# Changing a Nanobody Against an Auxin-Binding Protein

The target is an auxin-binding protein from a Gammaproteobacteria bacterium.

Target sequence: MFLMNPAAGDAAETSDGSTPVDSEQGLFKVSYRSSLEPIVINEMHEWVLHVSTPDGQAVDDASISIAGGMPAHNHGLPTNPQVTENLGNGSYRVEGLRFHMRGDWEIVIDISAGEQADRVRIAIRL

Starting nanobody, numbered sequentially along the chain: QVQLQESGGGLVAAGGSLRLSCAASGNTFTGVPVGWYRQAPGKERELVASIASYGSTKYADSVKGRFTISRDNAKNTVYLAMASLKPEDTAVYYCAARVIETPSDYGGPLRVADYWGQGTQVTVSS

Predicted complex (target, then binder):
């Protein structure tokens, strides 16, 4: 039985962020667009996050916290990315992203909107 | 521990003005949504005004055009400027902040905590 597709090393098949990821409790959907396409190791850049409800309504006025790291290396991001701007229609600018090492990263995004809070985990393979 | 302290309440004649302050310690207000609530005798606590992490504001219909919420991140303080006060504005006013507590190692659970001040009395005489 053969593998049906190559899994490793395909930067074009790294999630480009445009496909929304469901939050863990299913309260939100999150997509992103990186200012670097592709993401370059150790280069400071920004993302635009889009946050919506499961039925596709934009989530405005969310409070958003970003963390992350490399699980295999047991360390976090070298920076402290922050939402710096509410762009409207569910979009938020995140500044201060930098991935200083090649490998598997996990970005954790905690979202609070109204009485709801949830978490999205985004895998980034570099 | 986050602590919120309201000030600026008091007795004022109808048509007068007051400015309430909410100062935070133990956490920055930068990036934190904050609301002003009030509770009149015999009534349920109601939202009066809120300011999102990034400056967007909302107001209860009963105070639109008379009250202004603002923030000063350098002083770690949120304000409620109240003008054209009416006897119906008599209440205890509370500030509240909703804080996402994401561990720096990103491995801990999602935590969202609501912190409330002890309240400041506003009394508007006819």
């Amino acid at each position: 039985m053969f593998l049906m597709n190559p899994a490793a090393g395909d930067a074009a098949e790294t999630s480009d962020g445009s496909t929304p990821v469901d939050s863990e409790q299913g309260l939100f959907k999150v997509s992103y667009r990186s200012s670097l396409e592709p993401i370059v190791i150790n280069e400071m850049h920004e993302w635009v996050l889009h946050v919506s409800t499961p039925d596709g309504q934009a989530v405005d006025d969310a409070s958003i916290s970003i963390a992350g790291g490399m699980p295999a290396h047991n360390h976090g991001l070298p920076t402290n990315p922050q939402v710096t701007e509410n762009l409207g229609n569910g979009s938020y600018r995140v500044e201060g992203l930098r991935f200083h090492m090649r490998g598997d990263w996990e970005i954790v995004i905690d979202i609070s909107a109204g009485e709801q809070a949830d978490r999205v985990r985004i895998a980034i393979r570099l | 521990q986050v602590q919120l302290q309201e000030s600026g309440g008091g007795l004022v004649a109808a048509g007068g003005s007051l400015r309430l302050s909410c100062a935070a310690s133990g956490n920055t207000f930068t990036g934190v949504p904050v609301g002003w609530y009030r509770q009149a005798p015999g009534k349920e606590r109601e939202l009066v005004a809120s300011i999102a992490s990034y400056g967007s504001t909302k107001y209860a219909d009963s105070v639109k055009g008379r009250f202004t919420i603002s923030r000063d991140n350098a002083k770690n303080t949120v304000y409620l400027a109240m003008a054209s006060l009416k006897p119906e504005d008599t209440a205890v006013y509370y500030c509240a902040a909703r804080v996402i507590e994401t561990p720096s190692d990103y491995g801990g659970p999602l935590r969202v905590a609501d912190y409330w001040g002890q309240g400041t009395q506003v009394t508007v005489s006819s």

Every structure and every binding outcome described here comes out of a computer model; none has been measured.

## T102N

It is T102N, a change in CDR3, that is being evaluated, and the resulting binder is predicted to be a tighter binder of the target than the baseline, which at this point is the starting nanobody. The binder's T102 hydrogen-bonds to the target's S65 and D110. N102 makes no steady contact in its place, and the neighboring I100 stops packing on the target's I64. Both are losses, so the contacts don't explain the gain. What can be said is that asparagine keeps the position small, polar and uncharged. N102 is carried forward into the new baseline.

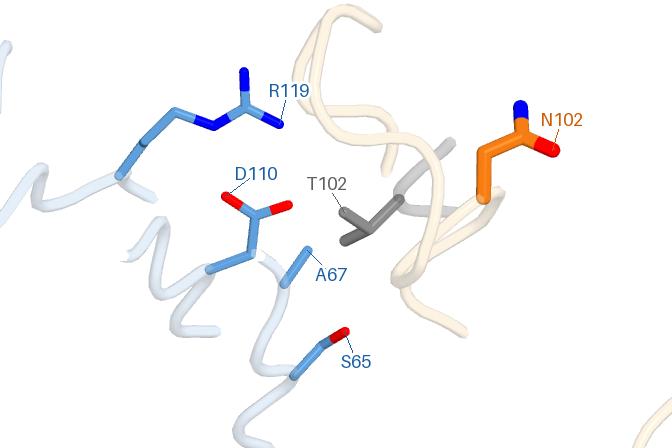
Close-up of T102N, with the old side chain in gray, the new one in orange and the target's S65, A67, D110 and R119 in blue. These views use one predicted model apiece and draw its polar contacts as dashes; only those that persist from model to model count as bonds in the text.

## Y54F, Y106A and L110Y

With Y54F, Y106A and L110Y installed together, the binder is expected to prove far inferior to the baseline. In the baseline, Y54 in CDR2 packs on the target's V83, N86 and Y92. In CDR3, Y106 lies against the target's G68, G69 and V108, while L110 packs on its D110, A117 and D118. With all three changed, the model finds no placement it can trust, so there are no new contacts to read. Y106A removes an aromatic ring, which probably costs packing, but the three changes can't be separated here. The baseline stays as it was.

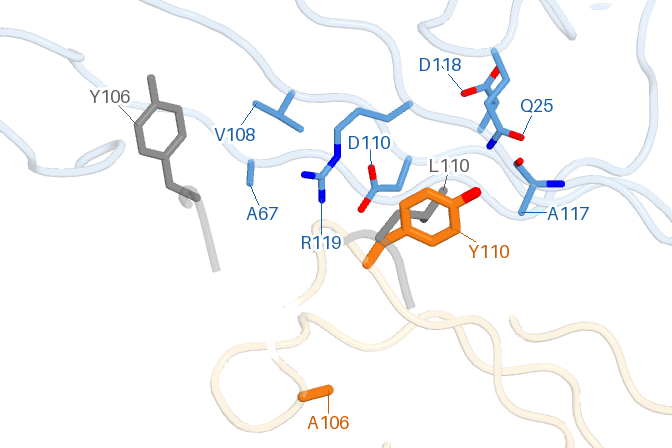
Close-up of L110Y and Y106A, with the variant laid onto the earlier design's pose and the target's Q25, A67, V108, D110, A117, D118 and R119 drawn.

## S53R, I100L and D105M

The variant with S53R, I100L and D105M should, by prediction, bind the target more tightly than the baseline. S53, in CDR2, only grazes the target near D61, A62 and S63. R53 packs on S63, and its backbone hydrogen-bonds to D61. The backbones of Y54 and G55 gain hydrogen bonds to D61 too, and Y54 now packs on that residue, though it gives up V83. In CDR3, L100 regains I64 but loses S65 and I111, and G31 in CDR1 drops its backbone hydrogen bond to S63. Residue 105 has no steady contact before or after.

The firmer hold on D61 is the likeliest reason for the gain, and arginine's positive charge suits a neighborhood with that acidic residue. Still, the changes arrive together, so none can claim the credit alone. All three are carried forward.

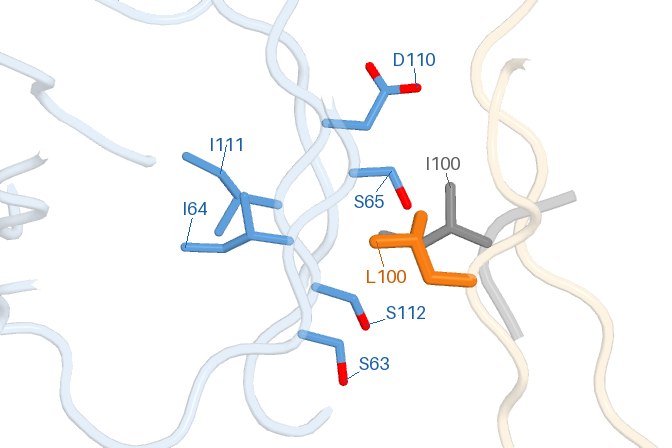
Close-up of I100L, with the target's S63, I64, S65, D110, I111 and S112 drawn.

## R98T

It is R98T, in CDR3, that is being evaluated, and the resulting binder is predicted to be a far looser binder of the target than the baseline. R98's side chain hydrogen-bonds to the backbone of the target's E115 and packs against that residue. T98 is left with a faint touch on S112. L100 picks up packing on S65 and I111, but the backbones of R53 and Y54 lose their hydrogen bonds to D61, and R53 no longer packs on S63. Threonine is shorter and carries no charge, so it probably can't replace arginine beside the acidic E115. R98 stays in the baseline.

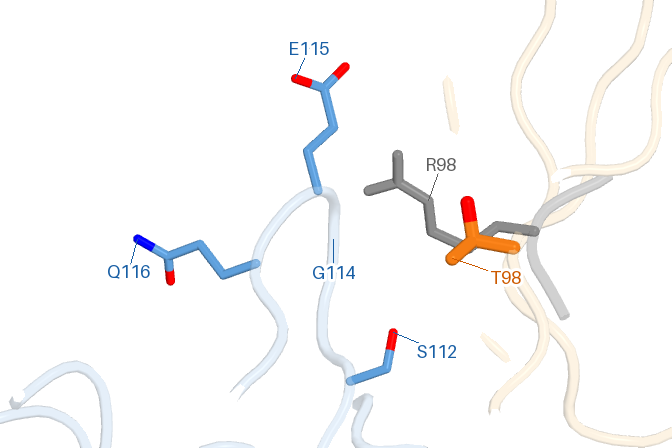
Close-up of R98T, with the target's S112, G114, E115 and Q116 drawn.

## P109R

With P109R installed in CDR3, the binder is expected to prove roughly equivalent to the baseline. P109 sits at the edge of the contact, lightly touching the target's D110 and R119, and R109 keeps only a light touch on R119. Elsewhere, L100 gains packing on S65 and N102 gains a hydrogen bond to it, while Y106 loses its packing on V108. Placing one arginine near another might be expected to hurt, since like charges repel, but no clear penalty is predicted. The change isn't carried forward, and P109 remains.

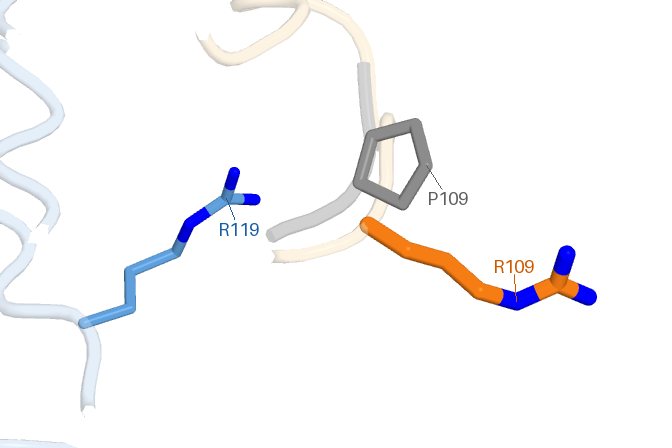
Close-up of P109R, with the target's R119 drawn.

## R53K, P103I and Y106R

The variant with R53K, P103I and Y106R should, by prediction, bind the target far less tightly than the baseline. In CDR2, K53 reproduces both contacts of R53: the backbone hydrogen bond to D61 and the packing on S63. In CDR3, I103 makes only slight contacts, much as P103 did. Y106 changes most. The tyrosine packs on the target's G68, G69, P71, E106 and V108 and hydrogen-bonds to E106, whereas R106 merely brushes N74. Losing that aromatic surface is the most visible cost, although the changes were not tested apart. The baseline is unchanged.

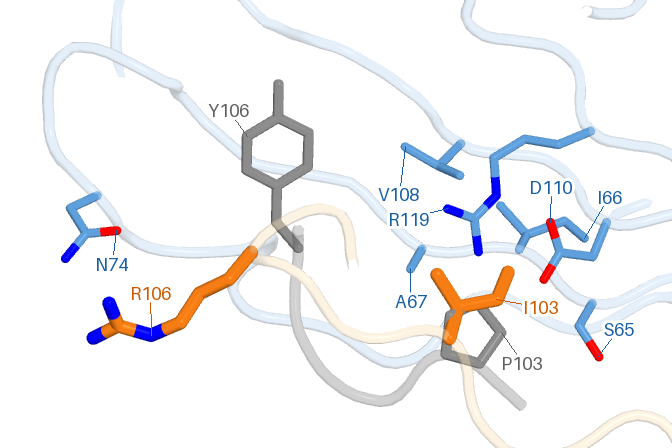
Close-up of Y106R and P103I, with the old binder laid onto the new pose and the target's S65, I66, A67, N74, V108, D110 and R119 drawn.

## S56F, G108S and P109Y

It is the trio S56F, G108S and P109Y that is being evaluated, and the resulting binder is predicted to be a far looser binder of the target than the baseline. S56, in CDR2, packs on the target's D61 and hydrogen-bonds to it through both side chain and backbone. In CDR3, G108's backbone hydrogen-bonds to R119, and P109 sits lightly nearby. The model gives no dependable placement for the variant, so the fate of these contacts is unknown. Phenylalanine can't supply serine's side-chain hydrogen bond, which may matter, but blame can't be divided among the three. None is kept.

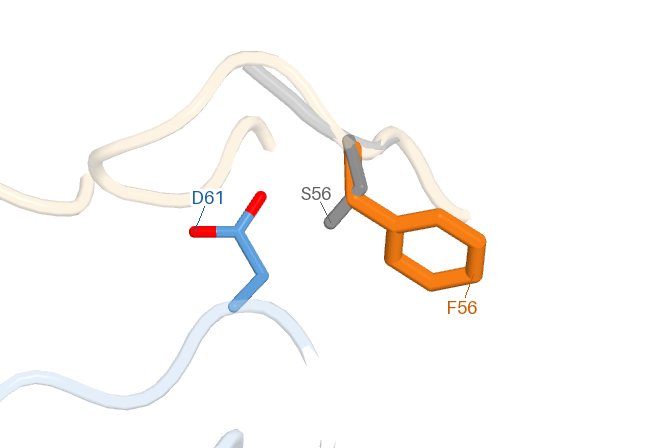
Close-up of S56F, with the variant laid onto the earlier design's pose and the target's D61 drawn.

## N102Y

With N102Y installed in CDR3, the binder is expected to prove far inferior to the baseline. N102 has only light contact with the target's S65, I66, N80 and Q82. For Y102 the model offers no reliable pose, so no replacement contacts can be described. Tyrosine is much larger than asparagine, and a plausible reading is that this spot has little room for the added bulk. N102 stays.

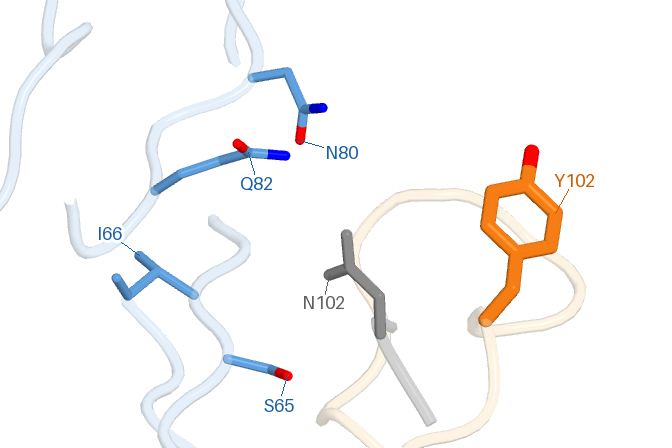
Close-up of N102Y, with the variant laid onto the earlier design's pose and the target's S65, I66, N80 and Q82 drawn.

## R98G, N102S and L110Y

The variant with R98G, N102S and L110Y, all in CDR3, should by prediction bind the target far less tightly than the baseline. The baseline's R98 holds E115, N102 lightly touches the target around S65 and Q82, and L110 packs on D110, A117 and D118. Once again the modelled pose is too uncertain to show what replaces them. Glycine has no side chain with which to keep R98's contacts, a likely contributor, but the group doesn't reveal each change's share. The baseline carries on unaltered.

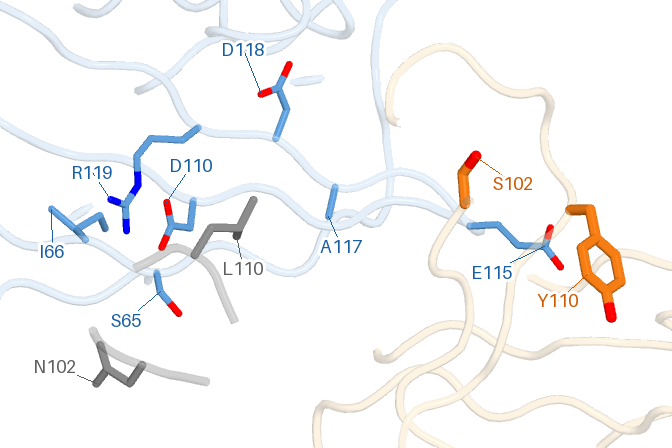
Close-up of L110Y and N102S, with the variant laid onto the earlier design's pose and the target's S65, I66, D110, E115, A117, D118 and R119 drawn.

## G55I

It is G55I, in CDR2, that is being evaluated, and the resulting binder is predicted to be a far looser binder of the target than the baseline. G55's backbone hydrogen-bonds to the target's D61. I55 only skims that residue, and R53 loses its own backbone hydrogen bond to D61 as well. New packing of L100 on S65 doesn't make up for this. Isoleucine's bulky side chain probably keeps the loop from sitting as close to D61 as glycine allows. G55 is retained.

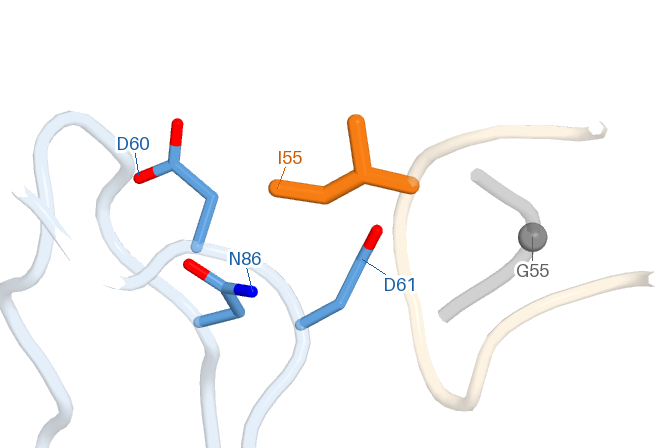
Close-up of G55I, with the target's D60, D61 and N86 drawn.

## P109I

With P109I installed in CDR3, the binder is expected to prove far inferior to the baseline. P109 has just its light touch on the target's D110 and R119, and the model can't place I109 with any assurance. The contacts don't explain so large a drop. Size alone won't do either, since the longer arginine was tolerated here. P109 stays.

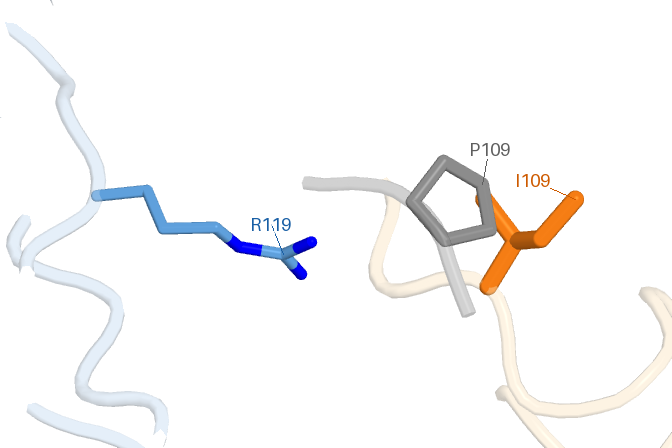
Close-up of P109I, with the variant laid onto the earlier design's pose and the target's R119 drawn.

## P103A

The P103A variant should, by prediction, bind the target about as well as the baseline. P103, in CDR3, lies lightly against the target's S65, A67, D110 and R119. A103 has no steady contact, while P109's backbone gains a hydrogen bond to R119. So little rested on the proline's side chain that trimming it probably costs little. With no clear gain, the change isn't adopted.

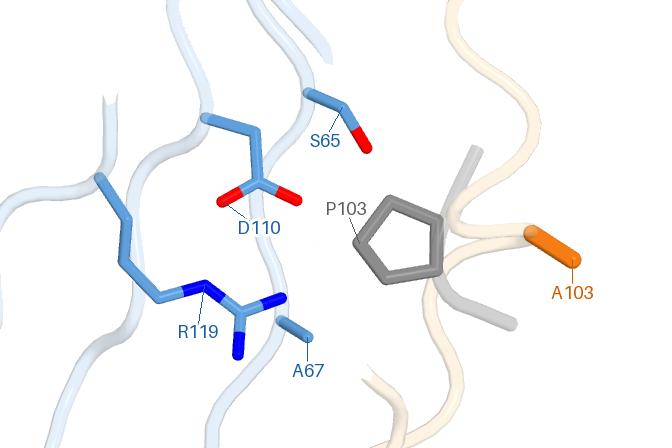
Close-up of P103A, with the target's S65, A67, D110 and R119 drawn.

## L110Y

It is L110Y alone, in CDR3, that is being evaluated, and the resulting binder is predicted to be a far looser binder of the target than the baseline. L110 packs on the target's D110, A117 and D118, and no trustworthy pose emerges for Y110. Tyrosine is bulkier than leucine and may not fit where leucine does. This isolates a change seen in two earlier groups: it is enough by itself to bring a large predicted loss. L110 remains.

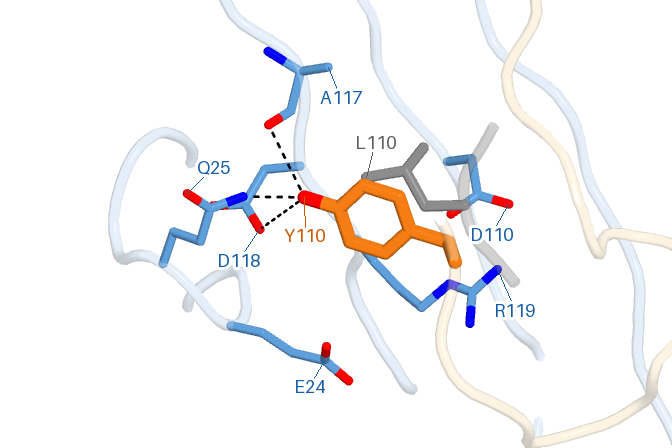
Close-up of L110Y, with the target's E24, Q25, D110, A117, D118 and R119 drawn.

## R98N

With R98N installed in CDR3, the binder is expected to prove far inferior to the baseline. R98 again stands to lose its side-chain hydrogen bond to the backbone of E115 and its packing there, though the model gives no firm pose for N98. Asparagine is polar, but it is shorter than arginine and uncharged, so polarity alone is probably not enough. R98 is kept.

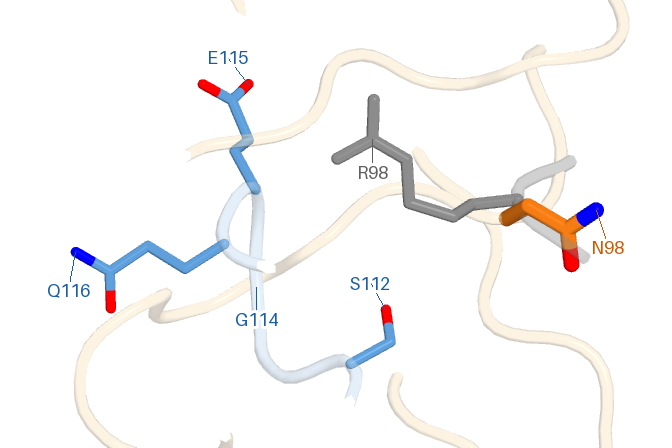
Close-up of R98N, with the variant laid onto the earlier design's pose and the target's S112, G114, E115 and Q116 drawn.

## A52S, S56G and L100I

The variant with A52S, S56G and L100I should, by prediction, bind the target far less tightly than the baseline. In CDR2, S52 keeps A52's packing on the target's D61 and adds a hydrogen bond, but G56 loses S56's hydrogen bonds and packing there. The backbones of R53 and Y54 also let go of D61, and R53 leaves S63. In CDR3, I100 packs on everything L100 did, plus S65 and I111. The weakened grip on D61 is the likeliest cause, though the three changes remain entangled. None is carried forward.

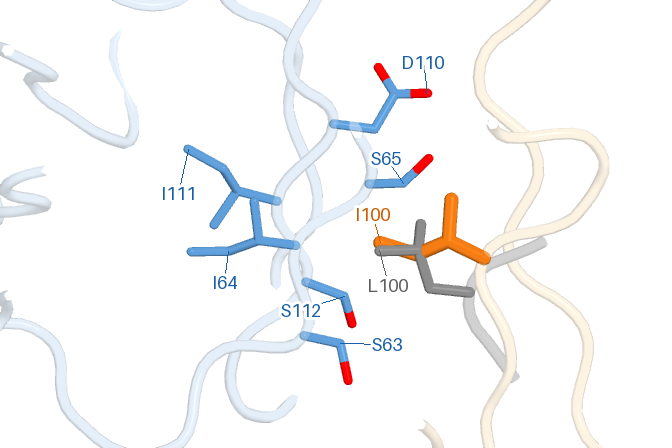
Close-up of L100I, with the target's S63, I64, S65, D110, I111 and S112 drawn.

## The best design

The best design overall is the baseline that has stood since S53R, I100L and D105M joined T102N. It is predicted to bind far better than the starting nanobody.

Final sequence: QVQLQESGGGLVAAGGSLRLSCAASGNTFTGVPVGWYRQAPGKERELVASIARYGSTKYADSVKGRFTISRDNAKNTVYLAMASLKPEDTAVYYCAARVLENPSMYGGPLRVADYWGQGTQVTVSS

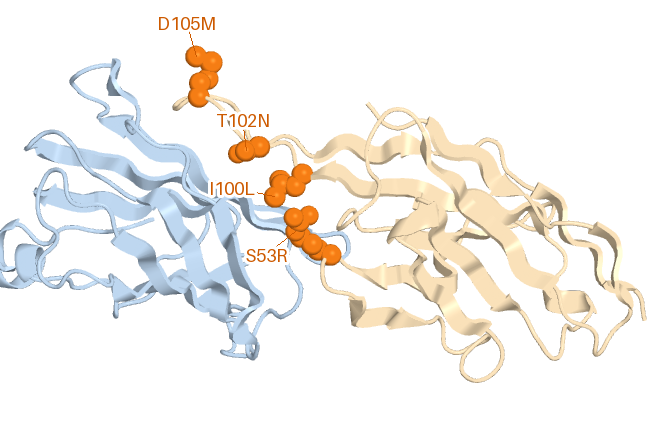
The whole final complex, with the target in pale blue, the binder in pale orange and the side chains that differ from the start as orange spheres.

## What this target wants from a binder

The predictions favor a CDR2 that closes around the target's acidic D61. G55 should stay glycine, since isoleucine alone brings a large predicted loss. S56 offers a small polar side chain that hydrogen-bonds to D61, and its replacements fared badly, though only in groups. Arginine at 53 came in with a gain, also in a group, and lysine keeps the same contacts.

In CDR3, R98 is the clearest requirement: a long, positively charged side chain that reaches E115. Threonine and asparagine each fail alone in the model. L110 should remain a leucine packed on D110, A117 and D118, not a tyrosine. Y106 supplies an aromatic surface for G68, G69, P71 and V108, and a hydrogen bond to E106. Alanine and arginine there appeared only in losing groups, so the case for tyrosine is strong but not isolated. Position 102 favors asparagine over threonine and disfavors bulky tyrosine. Position 100 packs on S63 and I64 with a greasy side chain, but the choice between leucine and isoleucine is unsettled.

Some positions are more forgiving: P103 accepts alanine and P109 accepts arginine. P109 rejects isoleucine, however, so light contact is no guarantee of freedom. Above all, the predictions advise against bulk at 55 and 102, and against giving up the charge at 98.